The target is a cupin from an unclassified Devosia.

Target sequence: MKQCKVIRGGEAFHGKQGLDYFTGVSAESAASEGICMHLLVMPPGGKARPHYHEAHETAIFMLEGSTSFHHGPNLEFLDVVNEGDFVYIPAGVPHQPFNPTDKVARALIARTDPNEQESVVLI

Starting nanobody sequence: EVQLVESGGGLVQPGRSLTLSCAASGFAVSDMYLGWYRQAPGKQRELVAAIANVGTLYADSVKGRFTISRDNAKNSIYLQMNSLRPEDTALYYCAAFDMKKKKRYWGQGTQVTVSS

This is the structural model for those sequences.
Amino acid sequence: MKQCKVIRGGEAFHGKQGLDYFTGVSAESAASEGICMHLLVMPPGGKARPHYHEAHETAIFMLEGSTSFHHGPNLEFLDVVNEGDFVYIPAGVPHQPFNPTDKVARALIARTDPNEQESVVLI
Amino acid sequence: EVQLVESGGGLVQPGRSLTLSCAASGFAVSDMYLGWYRQAPGKQRELVAAIANVGTLYADSVKGRFTISRDNAKNSIYLQMNSLRPEDTALYYCAAFDMKKKKRYWGQGTQVTVSS
């Protein structure tokens, strides 16, 4: 029987793209079937490898701090993601977040995949 | 007024080296997120390298061959380009991004042509 579940204090893991996450909602933690949500922590100078998500959309909410967000087929676009901003990332679009500030950045990452790392494709 | 002026482009043979410079005025380079971009004819502009106080980024196509740096005393940033290839031929732009104001500034570009 499916039930609502509170996930308390997720475990840390290091993603394929070089980012550190804390598990929130996933197939493993909550038996979710279509979504995941994790906490991302980017220290000053933290950066992902350039990557995209093969078949799944991503939504981000920035809890604390700021990052640069390079995106597009050649990473030619640059946006700043500040505390309180939302980010939408379509499937298949290359991106590379980087924390160029001297403060930690923390964000919630949700994806239309119950397994956070399954759809990550490194460039 | 904010200005970025690139220099150091030119015609070079494959395998050789070239240093691009970008002189900044109207702001301190230590206050900005800085970068080099390039655009080949008929192609979209692409990120080459970026630098901040805490670290750097490089496009995979130039990693190990190009080095971005800055000199706060001269208020300048540089791109050292080694082992140049014909596909590095492009107009190279210096850029500065004010993270707080969400404002970006571009230079006019300097041409690099790599051919025999």

All structures and binding effects described here are computed, and only experiments could confirm them.

The first mutant, M99→T in the binder's CDR3, is predicted to bind far worse than the starting design. The methionine lies against target V80 and P100, whereas the threonine version cannot be placed reliably on the target. A short, branched, partly polar side chain probably cannot span these nonpolar residues.

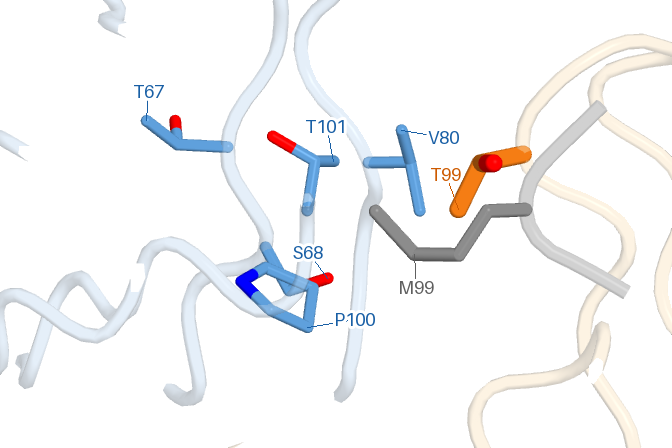
Binder M99→T near target V80 and P100, with the old side chain in gray, the new one in orange and target residues in blue. These views use one predicted model apiece and draw its polar contacts as dashes; the text goes by what most predictions agree on, which may be fewer bonds.

With K102→R, also in CDR3, the modelled interface improves. The lysine forms a salt bridge with target D85, while the arginine instead rests against target V80. Arginine keeps the positive charge and has a broad, flat end group, which may offer a better packing surface. This mutant becomes the incumbent, the best design so far and the base for further swaps.

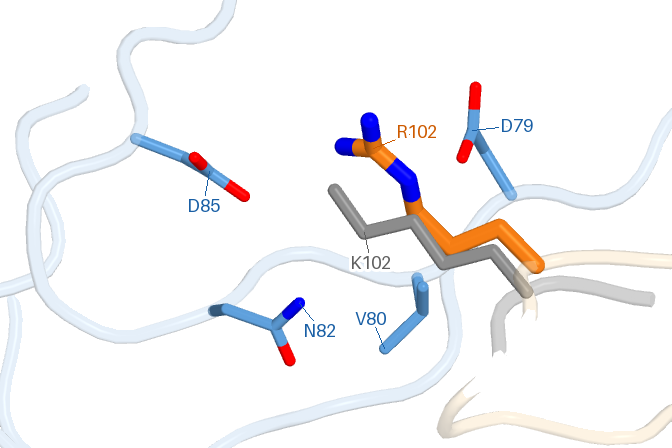
Binder K102→R with target D79, V80, N82 and D85.

The CDR2 swap A52→W is predicted to be strongly deleterious. In the incumbent, the alanine's methyl group sits against target F98 and P100; with tryptophan, no dependable binding mode emerges. The space there is probably too tight for an indole ring.

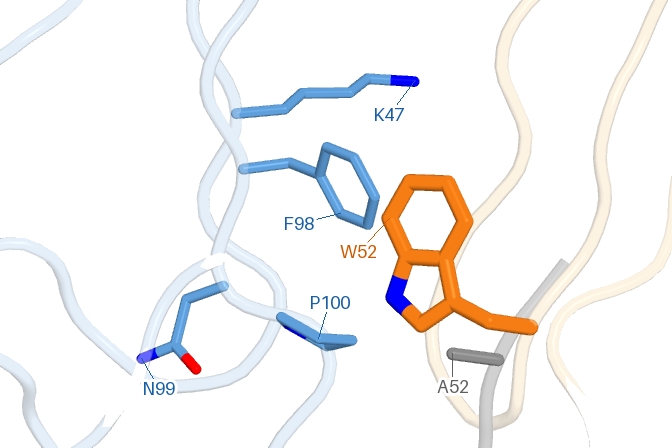
Binder A52→W beside target F98, N99 and P100.

Y33→M, in CDR1, is expected to hurt binding. The tyrosine contacts target S68, H70, L78, F98 and P100 and hydrogen-bonds to H70. Methionine loses H70 but keeps the rest. Binder Y37, in the framework, leaves target E76 to touch and hydrogen-bond with H70, and binder M99 gains contact with target T67. These adjustments apparently do not replace a side chain that offers both a ring and a hydroxyl.

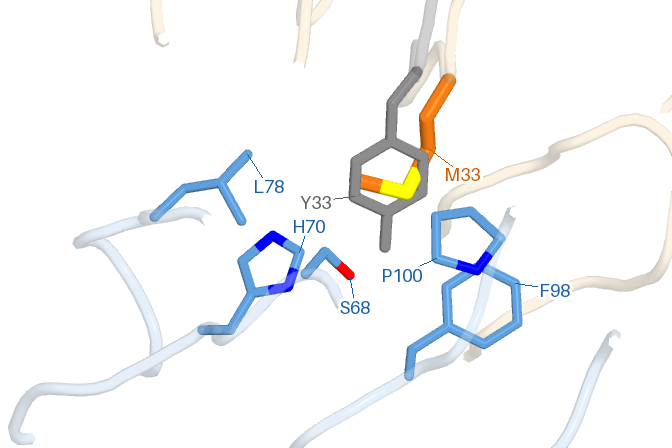
Binder Y33→M among target S68, H70, L78, F98 and P100.

For L57→E in CDR2, the predicted effect is strongly negative. The leucine nestles against target K47, Q96 and F98, and the glutamate mutant has no well-defined position on the target. Although glutamate could in principle pair with K47, burying its charge beside the F98 ring probably costs more than such a pairing would return.

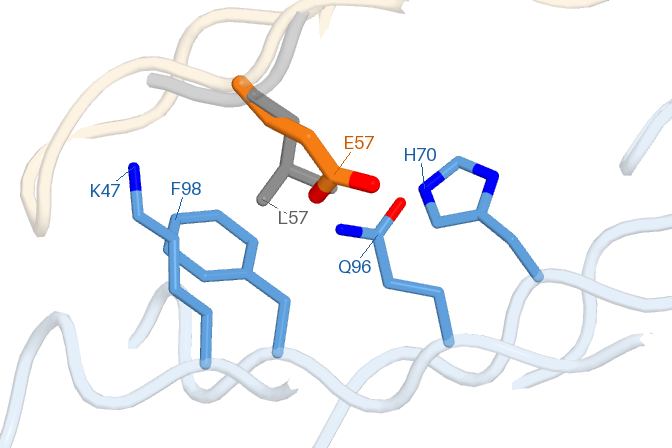
Binder L57→E, laid onto the earlier design's pose, with target K47, Q96 and F98.

The CDR3 mutant M99→L is predicted to bind worse. Leucine still reaches target V80 and P100, but binder F97 loses contact with target D79, and binder R104 loses its hydrogen bond to the backbone of target E76. Hydrophobicity alone seems insufficient at position 99, where the unbranched methionine may fit more easily.

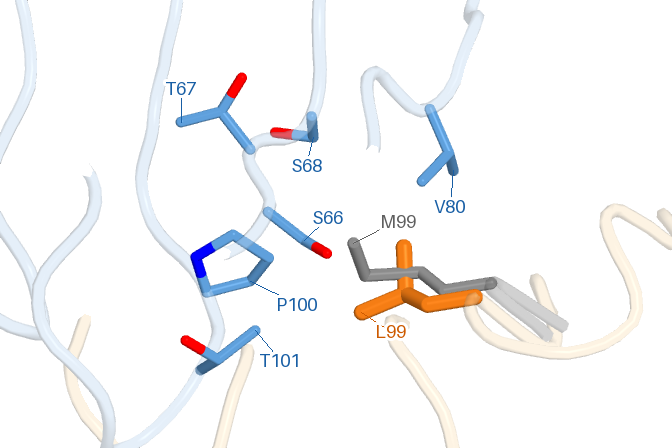
Binder M99→L with target T67, V80 and P100.

R104→Q, in CDR3, is predicted to be beneficial. The arginine hydrogen-bonds to the backbone of target E76 and leans on target L78, whereas glutamine only grazes L78. These reduced contacts do not explain the gain. The swap is carried forward, so the incumbent now holds both R102 and Q104.

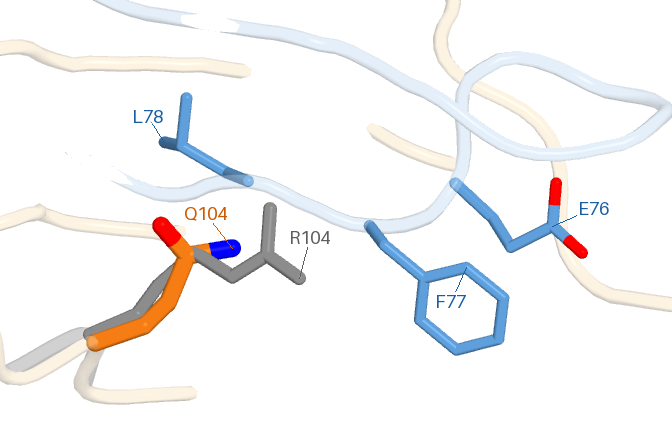
Binder R104→Q next to target E76, F77 and L78.

The modelled interface deteriorates sharply with L57→F in CDR2. Leucine's fit against target K47, Q96 and F98 gives way to an uncertain arrangement of the chains. Because phenylalanine is also hydrophobic, the likely difficulty is its larger, rigid ring.

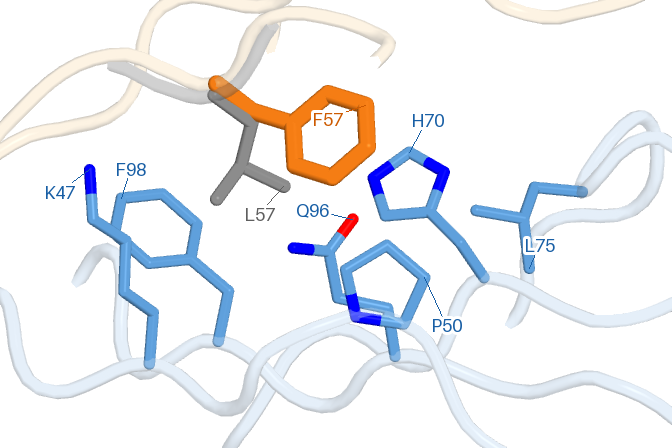
Binder L57→F, superimposed on the earlier design's pose, with target K47, H70, Q96 and F98.

L57→K, at the same position, is predicted to bind far worse. No trustworthy complex is obtained once lysine replaces the leucine that meets target K47, Q96 and F98. Its positive charge would lie near that of K47, but since glutamate also fares badly, the site more likely disfavors a buried charge of either sign.

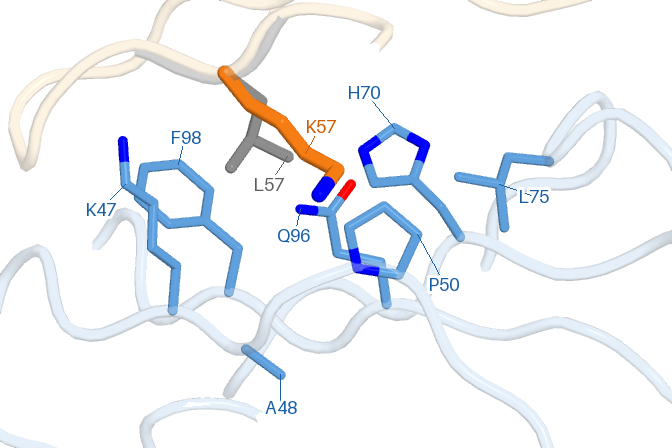
Binder L57→K, laid onto the earlier design's pose, with target K47, P50, Q96 and F98.

The CDR3 swap Q104→L is expected to hurt greatly. Glutamine makes only marginal contact with target L78, yet the leucine mutant cannot be positioned with confidence. So light a contact does not account for so large a loss, and a hydrophobic neighbor on the target is no guarantee that a hydrophobic swap will help.

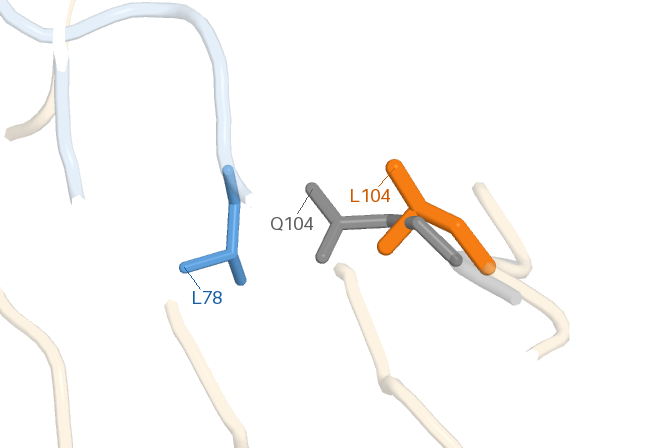
Binder Q104→L, overlaid on the earlier design's pose, beside target L78.

F97→L, in CDR3, is predicted to be roughly neutral. Phenylalanine touches target L78, D79 and V80, of which leucine retains L78 and V80. Elsewhere in the binder, M99 gains target T67, Q104 settles against target L78, R102 shifts from target V80 to N82, and V54 loses target T101. An aromatic ring thus appears dispensable at position 97, although the incumbent keeps F97.

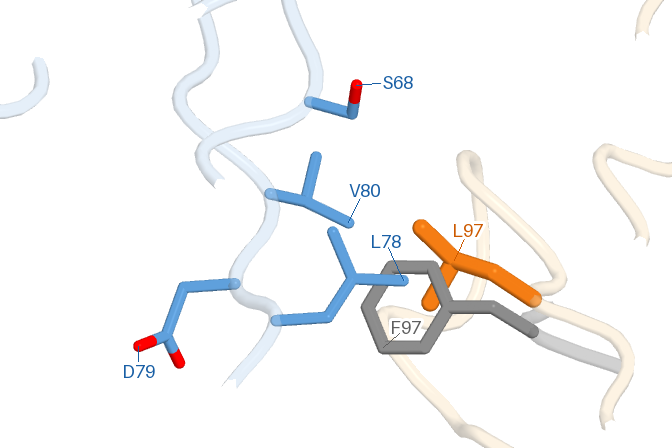
Binder F97→L with target S68, L78, D79 and V80.

M99→T, now made alongside R102 and Q104, is again predicted to be strongly deleterious. This time the mutant can be placed, and threonine keeps methionine's contact with target V80 but not the one with P100. This supports the inference that position 99 needs enough reach to engage both.

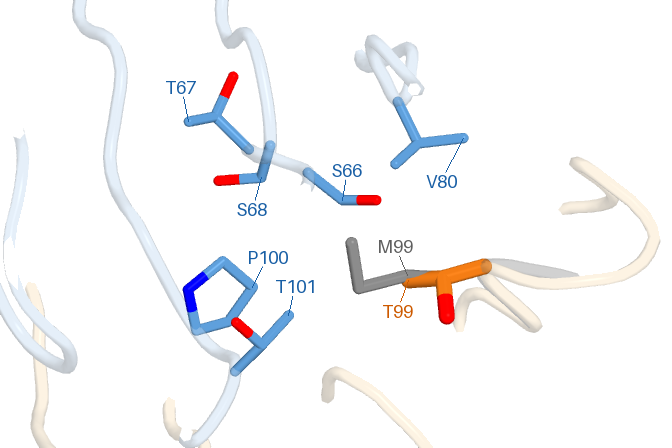
Binder M99→T with target S66, T67, V80 and P100.

The predicted effect of A52→Y in CDR2 is large and negative. Alanine tucks against target F98 and P100, while tyrosine leaves the binding mode unresolved. As with tryptophan, a bulky ring probably holds the two surfaces apart where a methyl group lets them meet.

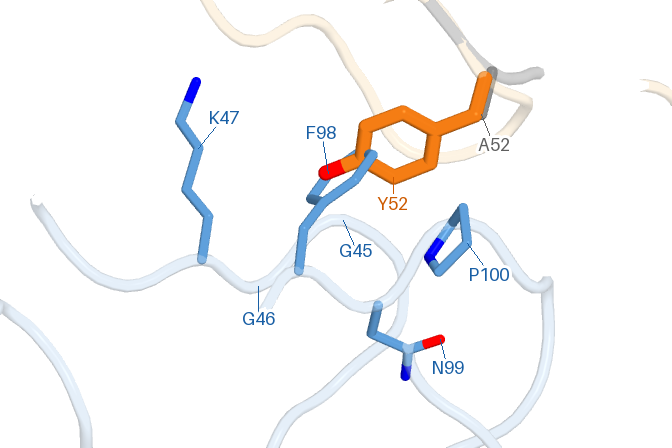
Binder A52→Y, laid onto the earlier design's pose, with target K47, F98 and P100.

With Y33→D in CDR1, the modelled interface deteriorates severely. Tyrosine spans target S68, H70, L78, F98 and P100, and no credible complex results with aspartate. The loss exceeds that seen with methionine, plausibly because methionine preserves most of the nonpolar packing, whereas aspartate is short and brings a charge to a largely hydrophobic patch.

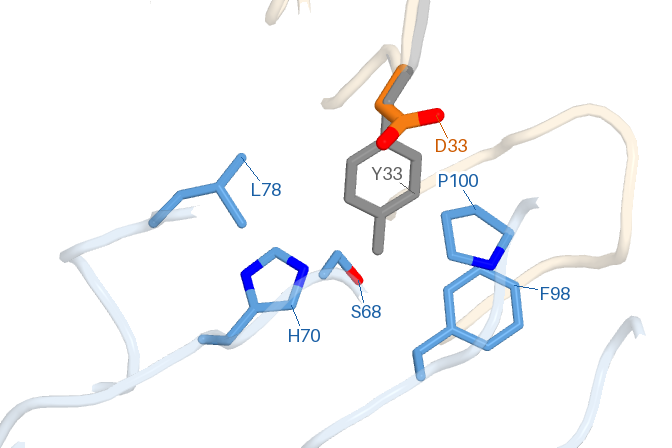
Binder Y33→D, superimposed on the earlier design's pose, among target S68, H70, L78, F98 and P100.

Repeated on the incumbent that carries Q104, M99→L is once more predicted to bind worse. Both side chains touch target V80 and P100, and this time nothing is lost elsewhere. The contacts therefore leave the penalty unexplained, though a subtle difference in shape could be responsible.

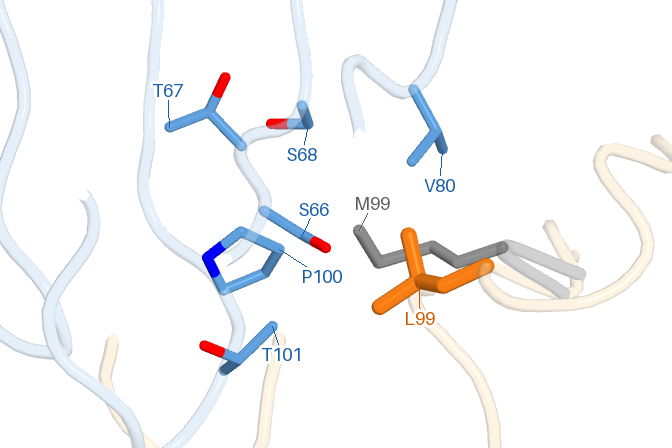
Binder M99→L near target S68, V80, P100 and T101.

G55→Q, in CDR2, is expected to hurt substantially. The glycine just brushes target F98, and the glutamine mutant has no reliable placement. Glycine may be needed because it permits a backbone turn that other residues resist, or because there is little room for a side chain.

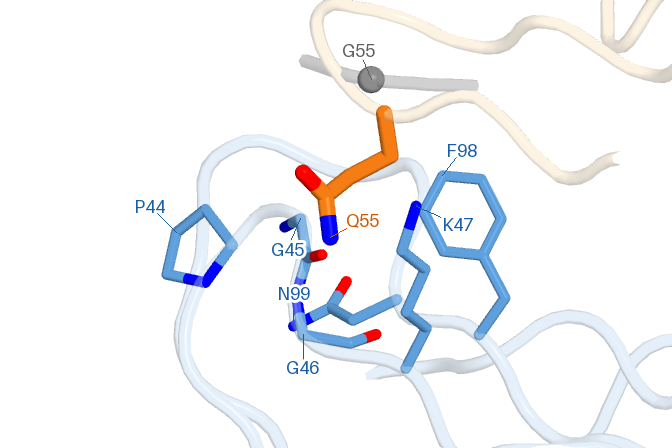
Binder G55→Q, overlaid on the earlier design's pose, with target G45, G46, K47 and F98.

The CDR3 mutant M99→Y is predicted to bind far worse. Methionine's contacts with target V80 and P100 are replaced by an ill-defined binding mode. Together with the threonine and leucine results, this suggests a site suited to a long, slender, flexible side chain and too confined for a ring.

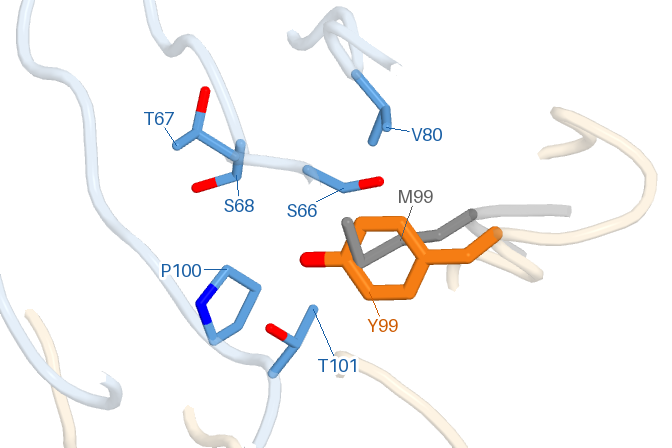
Binder M99→Y with target T67, S68, V80 and P100.

L57→E, retested with Q104 present, again has a strongly negative predicted effect. Without leucine against target K47, Q96 and F98, the nanobody's position is once more uncertain. The apparent preference for a medium-sized nonpolar residue thus holds in both backgrounds.

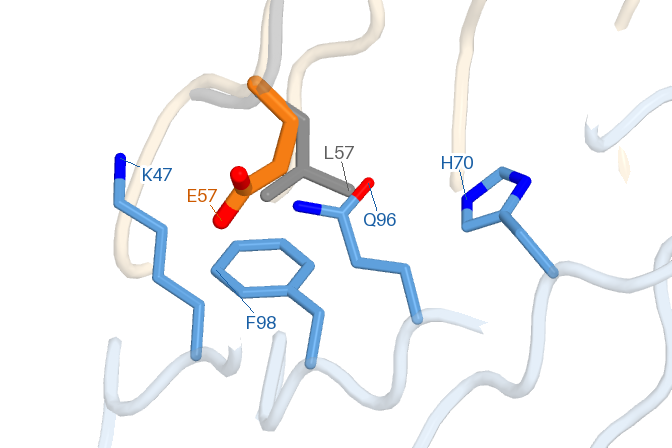
Binder L57→E, laid onto the earlier design's pose, with target K47, H70, Q96 and F98.

The CDR3 mutant F97→M is predicted to bind better and becomes the incumbent. Methionine keeps phenylalanine's contacts with target L78 and V80 and gives up D79, while binder R102 gains contact with target N82. Leucine touches the same residues without a predicted benefit, so the advantage may lie in how closely a flexible, unbranched chain follows this target strand.

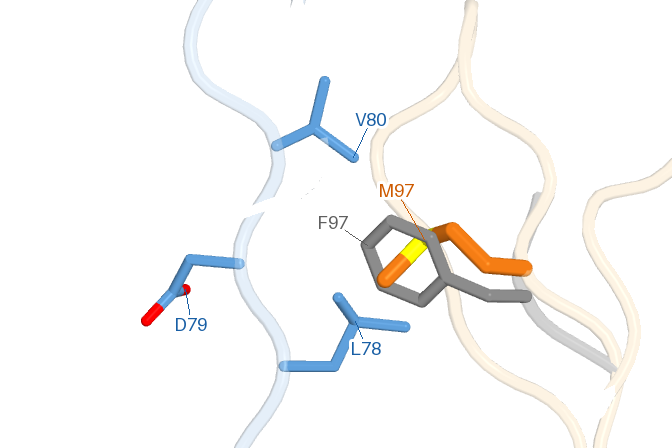
Binder F97→M beside target L78, D79 and V80.

The best design overall combines K102→R, R104→Q and F97→M, and is predicted to bind far better than the starting nanobody. In its confidently modelled complex, binder R102 both touches target N82 and forms a salt bridge with D85, binder Q104 rests on target L78, and binder M99 meets target T67 as well as V80 and P100.

Final nanobody sequence: EVQLVESGGGLVQPGRSLTLSCAASGFAVSDMYLGWYRQAPGKQRELVAAIANVGTLYADSVKGRFTISRDNAKNSIYLQMNSLRPEDTALYYCAAMDMKKRKQYWGQGTQVTVSS

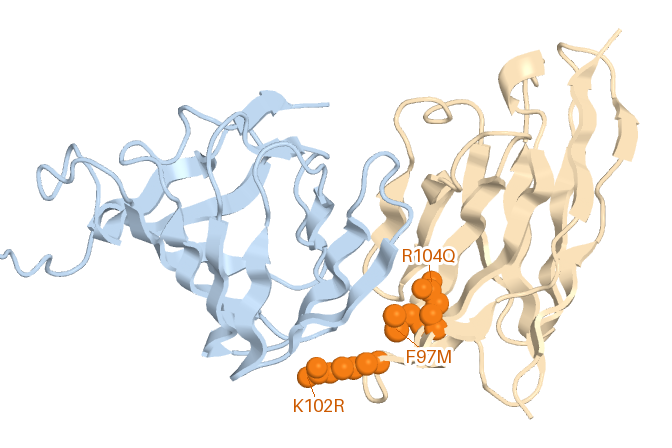
The whole final complex, with the target in pale blue, the binder in pale orange and the changed side chains M97, R102 and Q104 as orange spheres.

The predictions favor a binder that covers the target's L78, V80, F98 and P100 with closely fitted, mostly nonpolar side chains. Binder position 33 does best with tyrosine, which packs broadly and hydrogen-bonds to target H70. In CDR2, the preferred residues around target F98 are a small alanine at 52, glycine at 55 and leucine at 57. In CDR3, flexible methionines are favored at 97 and 99, along with arginine at 102 near target D85 and a neutral, polar glutamine at 104.

Other contacts are present in both the starting and final models, although no swap tests them. In the binder's framework, Y37 meets target E76, E46 meets target N74, and L47 lies against target H70 and L75 while sharing a backbone hydrogen bond with N74. In CDR2, V54 covers target P44, G45 and P100, and T56 makes a backbone hydrogen bond to target K47.

The predictions disfavor large rings at binder positions 52, 57 and 99, either charge at 57, methionine or especially aspartate at 33, branched replacements at 99, glutamine at 55 and leucine at 104. On this surface, the size and shape of a side chain appear to matter as much as its hydrophobicity.